Substitutions in a minibinder for 2-phospho-L-lactate guanylyltransferase

Target, 2-phospho-L-lactate guanylyltransferase: MRRYAIAVMARAPEPGRVKTRLVPPLSCECAANLYRCLLLDKLLQVAGLTDIDPYLAYTPLEARPSMLALLPDGFTLIPQAGSTLGDRLHRLSAILLERGHQAVILIDSDSPTLPTPYLLDAVKQLQGGTTDLVLGPTDDGGYYLIGLKRPCRALFDDIPWSSQTVLNETLHRATAQRLQVAVLPPWFDVDTPDDLTRLQRDLATAGAAIAPHTRRFLFG

Starting binder: MIKKASKKFEKLVKRYVREMKKAHDDGDSELIEKIRKEFNKLQKKYHKELDRLDKLEKKKKKK

Here is the predicted structure of the unmutated complex.
């Protein structure tokens, strides 16, 4: 059986296409540059893990050359496919499991200060025989991480992705399938100006090695 | 009945996520593990309740 896969979900860091809720107060270009730093720091975090096969899962398809330029050594680049976020998450998880990975973790690129022990715990829980699904909740009612051992379309179909109910709906779908779920401690995505203020505060007390690209962008 | 059980489970999950957040903010690793163990037990109980309710639904459909 192949090692555990971790796929970082990313959008090409283009002005006007990422972090638009930070515009204002940021310019479109500044918001895109911030997102690029968040992404680089997530890639750096995943690159530091051992015994996993790392992926960068990107969108849109035509951004392949620019996303390839960001790709760390040892990562595999893979396009997201599907019209909805649910389609993209389901198809990606199914493809990676079909490649023979024992489990697949899909993680967002919006949480640069996520404690590495949370990510390690996600892997550990999936290595256990009793856990079928891992979820890392966000404070806004979604999740920053989902880990699976088998494809399960029901987790992703008709989810109201823009709502505060995403985590709860996903859990309902999981229990309807009698999946045993491990829930990680919550963390936050950087999406709004309040989140940016929180990020700056967290980085002021974190070790210098935490989120170095984001730290340089915000303080440098 | 399934809807009612689902809403009850949803409220329990909301409580455990909130408690997990507080335990993390406090750096209380023992409490974090206690919360995980309790949540695992509640899931097993909830799965058994869903199995029971599914059997009741199947009996209704046969009639």
């Amino acid at each position: 059986m192949r090692r555990y896969a971790i796929a970082v979900m990313a959008r090409a860091p283009e002005p006007g296409r990422v972090k638009t809720r930070l515009v204002p107060p940021l310019s479109c270009e500044c918001a895109a540059n911030l997102y690029r730093c968040l992404l680089l720091d997530k890639l750096l975090q995943v690159a530091g893990l051992t015994d996993i096969d790392p992926y960068l899962a990107y969108t849109p398809l035509e951004a392949r050359p620019s996303m390839l330029a960001l790709l760390p050594d040892g990562f595999t680049l893979i396009p997201q496919a599907g019209s909805t976020l649910g389609d993209r998450l389901h198809r990606l998880s199914a493809i990676l499991l079909e490649r023979g990975h024992q489990a697949v973790i899909l993680i967002d690129s919006d949480s640069p200060t996520l404690p590495t022990p949370y990510l390690l715990d996600a892997v550990k829980q999936l290595q256990g025989g009793t856990t079928d699904l891992v979820l890392g909740p966000t404070d806004d009612g979604g999740y920053y991480l989902i880990g699976l051992k088998r494809p399960c379309r029901a987790l992703f179909d008709d989810i109201p992705w823009s709502s505060q109910t995403v985590l709860n709906e996903t859990l309902h779908r999981a229990t309807a399938q009698r999946l045993q779920v491990a829930v990680l401690p919550p963390w936050f995505d950087v999406d709004t100006p309040d989140d940016l203020t929180r990020l700056q505060r967290d980085l002021a007390t974190a070790g210098a090695a935490i989120a170095p690209h984001t730290r340089r962008f915000l303080f440098g | 009945m399934i809807k009612k059980a689902s809403k009850k489970f949803e409220k329990l999950v909301k409580r455990y996520v909130r408690e997990m957040k507080k335990a993390h903010d406090d750096g209380d690793s023992e409490l974090i593990e206690k919360i995980r163990k309790e949540f695992n037990k509640l899931q097993k109980k909830y799965h058994k309740e869903l199995d029971r309710l599914d059997k009741l639904e199947k009996k209704k459909k046969k009639k």

All structures here are computational predictions, and every outcome is calculated at the modelled interface rather than measured.

What does E10I do in the binder's first helix?

Result: The modelled interface improves, and this design becomes the running best. Glu10 hydrogen-bonds to the target's Asn168 and rests against Asn168 and His172, whereas Ile10 keeps only the packing against Asn168. Farther off, the binder's His47 gains contacts with the target's Leu179 and Gln180. A nonpolar side chain may suit this target helix because it can be covered without the cost of stripping water from a charge.

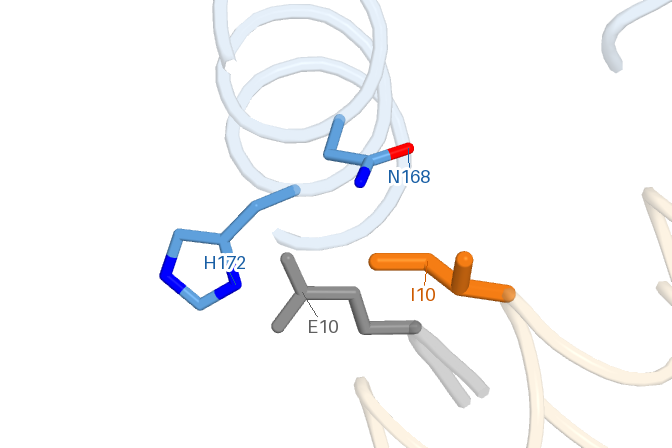
E10I beside the target's Asn168 and His172, with the old side chain gray, the new one orange and target residues blue. In every panel, a dashed line is a polar contact in that particular model; the text follows the consensus of the predictions, so the two can differ.

How does M20F fare farther along the same helix?

Result: The calculation registers little change, so Met20 stays. The methionine only grazes the target's Pro185, while the phenylalanine lies against Val183. The binder's Tyr16 loses its own contact with Val183, so the ring may simply trade one contact for another.

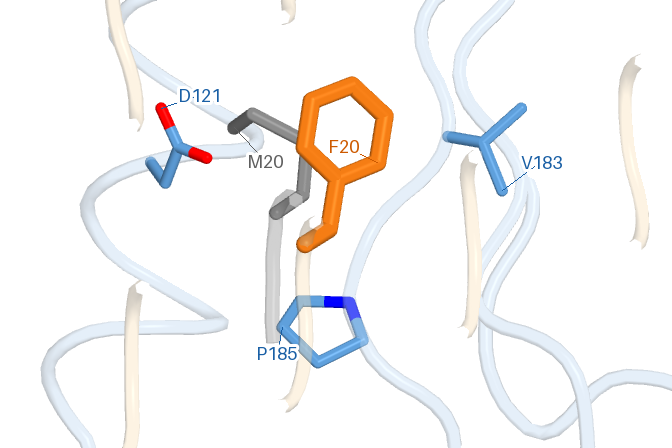
M20F with the target's Asp121, Val183 and Pro185.

What happens with V17A, also in the first helix?

Result: It outperforms the running best in silico and is carried forward. Val17 touches the target's Val183 and Pro186, and alanine reaches only Val183. Its binder neighbors gain, however: Lys14 hydrogen-bonds to the target's Asn168, Met20 meets Pro185, and Lys21 meets Trp187. Although a few contacts elsewhere lapse, the smaller side chain probably lets the helix settle more snugly.

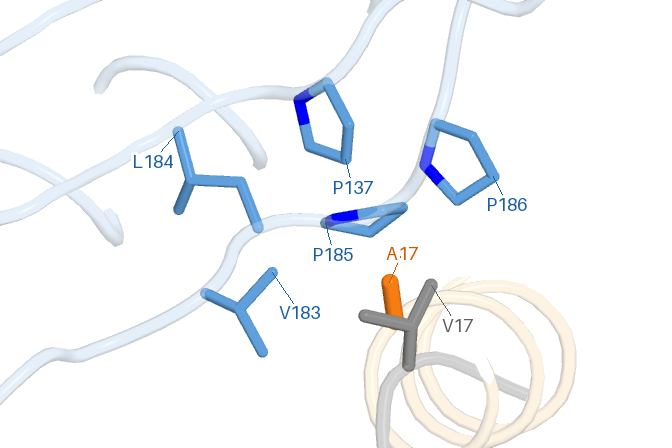
V17A with the target's Pro137 and Val183 through Pro186.

What comes of H47Y in the binder's second helix?

Result: The modelled interface holds level, and His47 is retained. Histidine leans on the target's Arg178. Tyrosine also reaches Thr175 and Leu179 and hydrogen-bonds to the Leu179 backbone. The contacts do not explain why this wider reach brings no benefit.

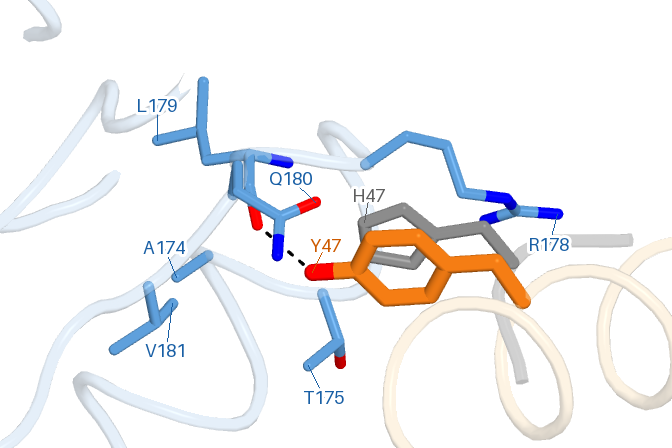
H47Y with the target's Ala174, Thr175 and Arg178 through Val181.

How does R36K affect the second helix?

Result: It performs about the same in silico and is not adopted. Like arginine, lysine forms a salt bridge with the target's Asp121, touches Gln125 and lies near the like charge of Lys124. Either positive side chain appears able to do this job.

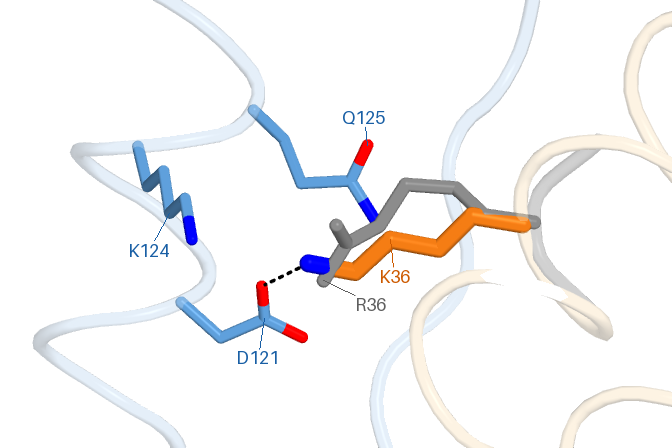
R36K with the target's Asp121, Lys124 and Gln125.

What does A17H do to the first helix's fit?

Result: The modelled interface deteriorates sharply, so Ala17 stays. Histidine leaves the target's Val183 for Pro137, Thr138 and Pro186, and hydrogen-bonds to Asp139. Meanwhile the binder's Lys14 loses its bond to Asn168, and Lys21 loses Pro185 and Trp187. With alanine ahead of both valine and histidine, the likely reason is that bulk here keeps neighboring residues from seating.

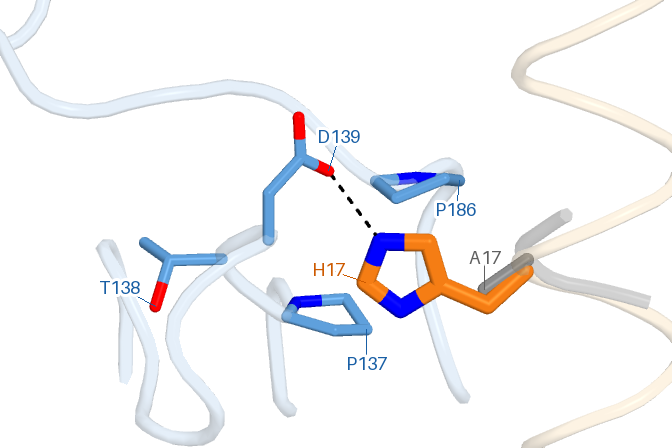
A17H with the target's Pro137, Thr138, Asp139 and Pro186, the old binder laid onto the new pose.

What follows from F9Q, early in the first helix?

Result: The calculation is essentially indifferent, and Phe9 remains. Its ring rests on the target's Thr175, whereas glutamine only brushes Thr175 and Val181. The binder's Tyr46 also loses Thr175, while Ser6 gains contact with His172. The aromatic ring seems dispensable here.

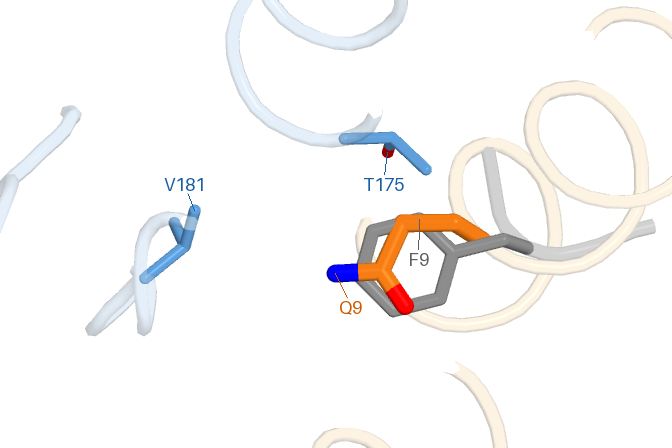
F9Q with the target's Thr175 and Val181.

How do Q43W, K44E and H47G fare together in the second helix?

Result: The design is strongly disfavored by the calculation and is set aside. Gln43 lies against the target's Gln180 and Val181 and hydrogen-bonds to the Val181 backbone. Tryptophan instead spreads across Leu171, Ala174, Thr175 and Val181, bonding to the Leu179 backbone. Glu44 loses lysine's faint contact with Gln180, and Gly47 gives up Arg178.

The binder's Phe9, Ile10 and Lys14 lose contacts too. Tryptophan may crowd the first helix, and glycine may loosen the second, but no single substitution can be blamed.

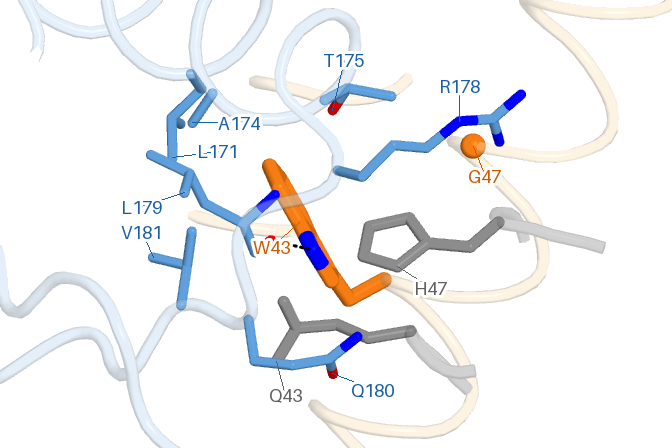
Q43W and H47G with the target's Leu171, Ala174, Thr175 and Arg178 through Val181.

What about Q43M on its own?

Result: The modelled interface is about the same, and Gln43 is kept. Methionine preserves the packing against the target's Gln180 and Val181 but cannot make the hydrogen bond to Val181's backbone. The binder's His47 gains a bond to the Leu179 backbone, which may compensate.

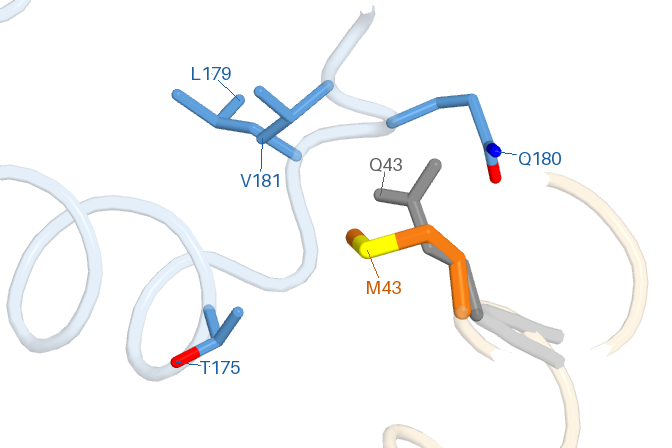
Q43M with the target's Thr175, Leu179, Gln180 and Val181.

What happens when M20R, F39I and H47F are combined across both helices?

Result: This design underperforms by a wide margin in silico and is dropped. Arg20 keeps methionine's contact with the target's Pro185, adds Leu184 and forms a salt bridge with Asp121. Ile39 loses phenylalanine's hold on Val183 and scarcely reaches Val181. Phe47 extends from Arg178 to Thr175, Leu179 and Gln180.

The binder's Arg36 and Glu33 lose their salt bridges to Asp121 and Lys124, respectively. Arg20 may compete with Arg36, and Val183 may be less well covered, though these effects cannot be separated.

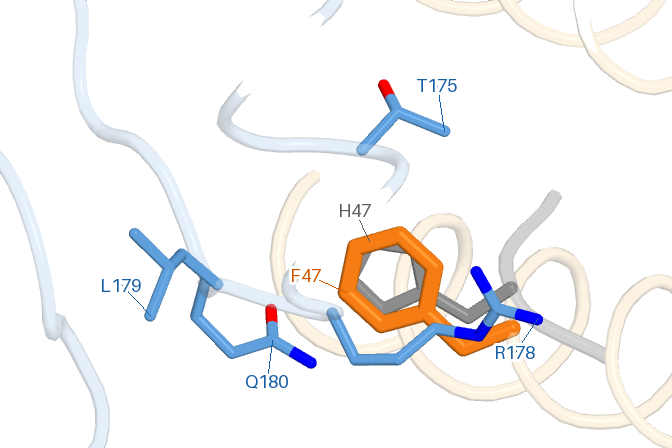
H47F with the target's Thr175, Arg178, Leu179 and Gln180.

Where does H47L leave the second helix?

Result: The calculation finds no real difference, so His47 stays. Leucine keeps the contact with the target's Arg178 and adds Thr175. Packing against this arginine apparently needs neither a ring nor a polar group.

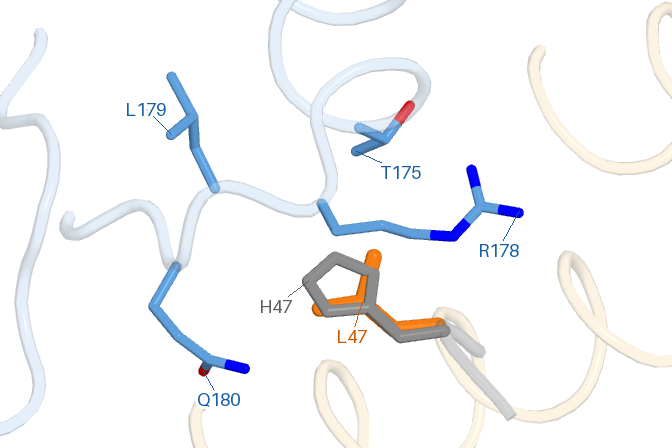
H47L with the target's Thr175, Arg178, Leu179 and Gln180.

What is the joint effect of V13N and K21I in the first helix and K44N in the second?

Result: The modelled interface deteriorates greatly, and none is kept. Asn13 touches the target's Leu171 and Val183 as valine does, but puts a polar amide against these hydrophobic residues. Ile21 retains Pro185 and Pro186 but misses Trp187, which the longer lysine reaches. Asn44 turns a slight contact with Gln180 into a hydrogen bond. The binder's Lys14 and Ala17 lose Asn168 and Val183, respectively. Burying the amide could be costly, but this design does not isolate it.

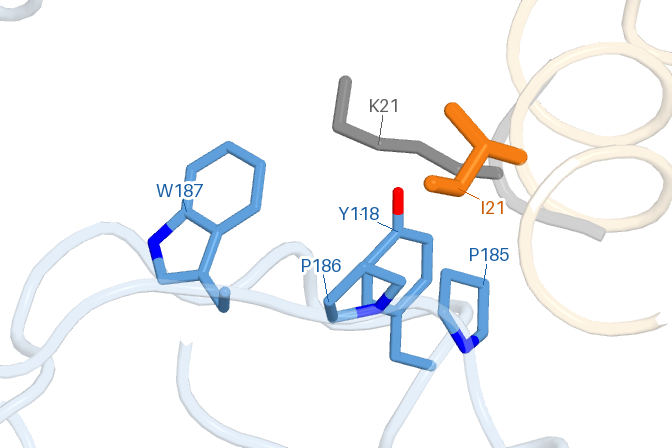
K21I with the target's Tyr118, Pro185, Pro186 and Trp187.

How does V13P fare alone?

Result: It is disfavored by the calculation, so Val13 stays. Valine bridges the target's Leu171 and Val183, while proline makes no lasting contact. Again the binder's Lys14 loses Asn168 and Ala17 loses Val183. Proline lacks the backbone amide hydrogen a helix relies on, so local distortion may add to the lost hydrophobic packing.

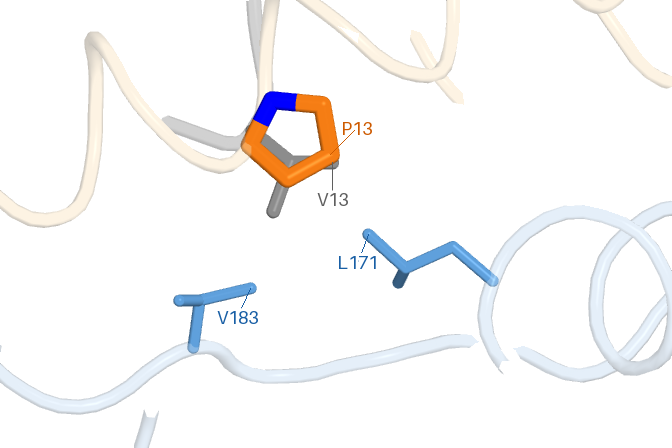
V13P with the target's Leu171 and Val183.

What do H24F in the first helix and I35L and D54E in the second do together?

Result: The design outperforms the running best in silico, and all three are carried forward. His24 lies against the target's Tyr118, Asp121 and Pro185 and hydrogen-bonds to Asp121. Phenylalanine gives up that bond, keeps the packing and adds Pro117. Neither side chain at binder position 35 steadily touches the target, and Glu54 preserves aspartate's salt bridge to Arg178.

Nearby, the binder's Tyr16 regains Val183, while Ala17 loses it and Met20 loses Pro185. A nonpolar ring plausibly suits this patch of prolines and tyrosine, but the gain belongs to the group.

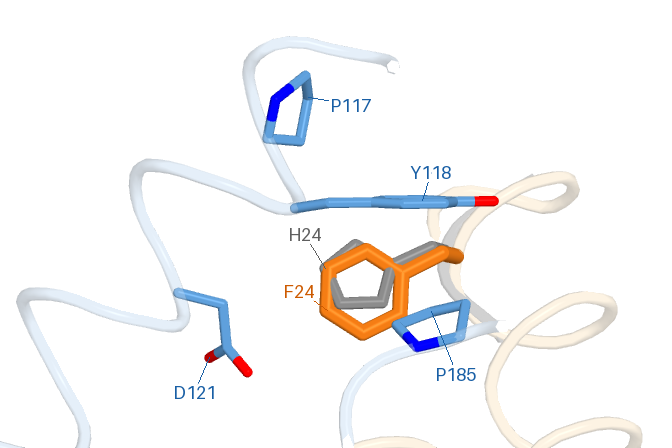
H24F with the target's Pro117, Tyr118, Asp121 and Pro185.

How does H47Y fare in this new background?

Result: The modelled interface is again essentially unchanged, and His47 remains. Tyrosine keeps histidine's contact with the target's Arg178, adds Thr175 and Leu179, and bonds to the Leu179 backbone. As before, more contact brings no predicted advantage.

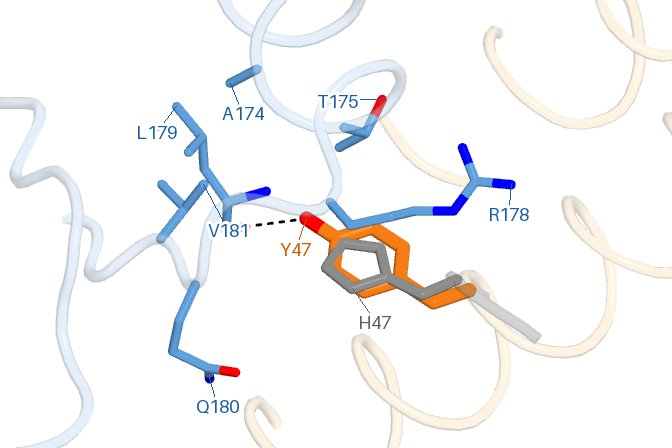
H47Y with the target's Ala174, Thr175 and Arg178 through Val181.

The best design overall carries E10I, V17A, H24F, I35L and D54E. It far outperforms the starting binder in silico, and its interface is predicted with confidence.

Final binder: MIKKASKKFIKLVKRYAREMKKAFDDGDSELIEKLRKEFNKLQKKYHKELDRLEKLEKKKKKK

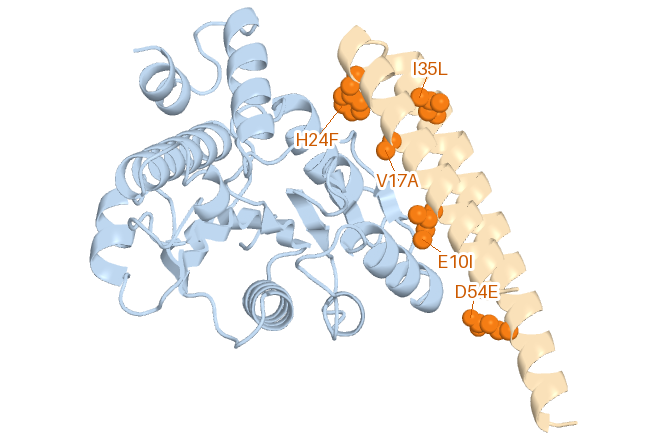
The final complex, with the target pale blue, the binder pale orange and side chains that differ from the start as orange spheres.

What does this target want from a binder?

Along the binder's first helix, the predictions favor isoleucine at position 10 against the target's Asn168 and Leu171, valine at 13 between Leu171 and Val183, and a small residue at 17. That arrangement lets Lys14 reach Asn168 and Lys21 lie along Pro185 through Trp187. Phenylalanine at 24, over Pro117, Tyr118 and Pro185, is also favored, though only tested with other substitutions.

On the second helix, the best model pairs a positive side chain at 36 with the target's Asp121, Glu33 with Lys124, and Asp51 and Glu54 with Arg178. Phe39 joins Tyr16 on Val183, and Tyr46 and Leu50 cover Thr175. Several positions are tolerant, accepting glutamine at 9, phenylalanine at 20, methionine at 43, and tyrosine or leucine at 47.

The predictions disfavor bulk at 17, proline at 13, and combinations that break the Lys14 hydrogen bond or the salt bridges to Asp121 and Lys124. They give little reward for one side chain's extra contacts, especially when its neighbors lose theirs.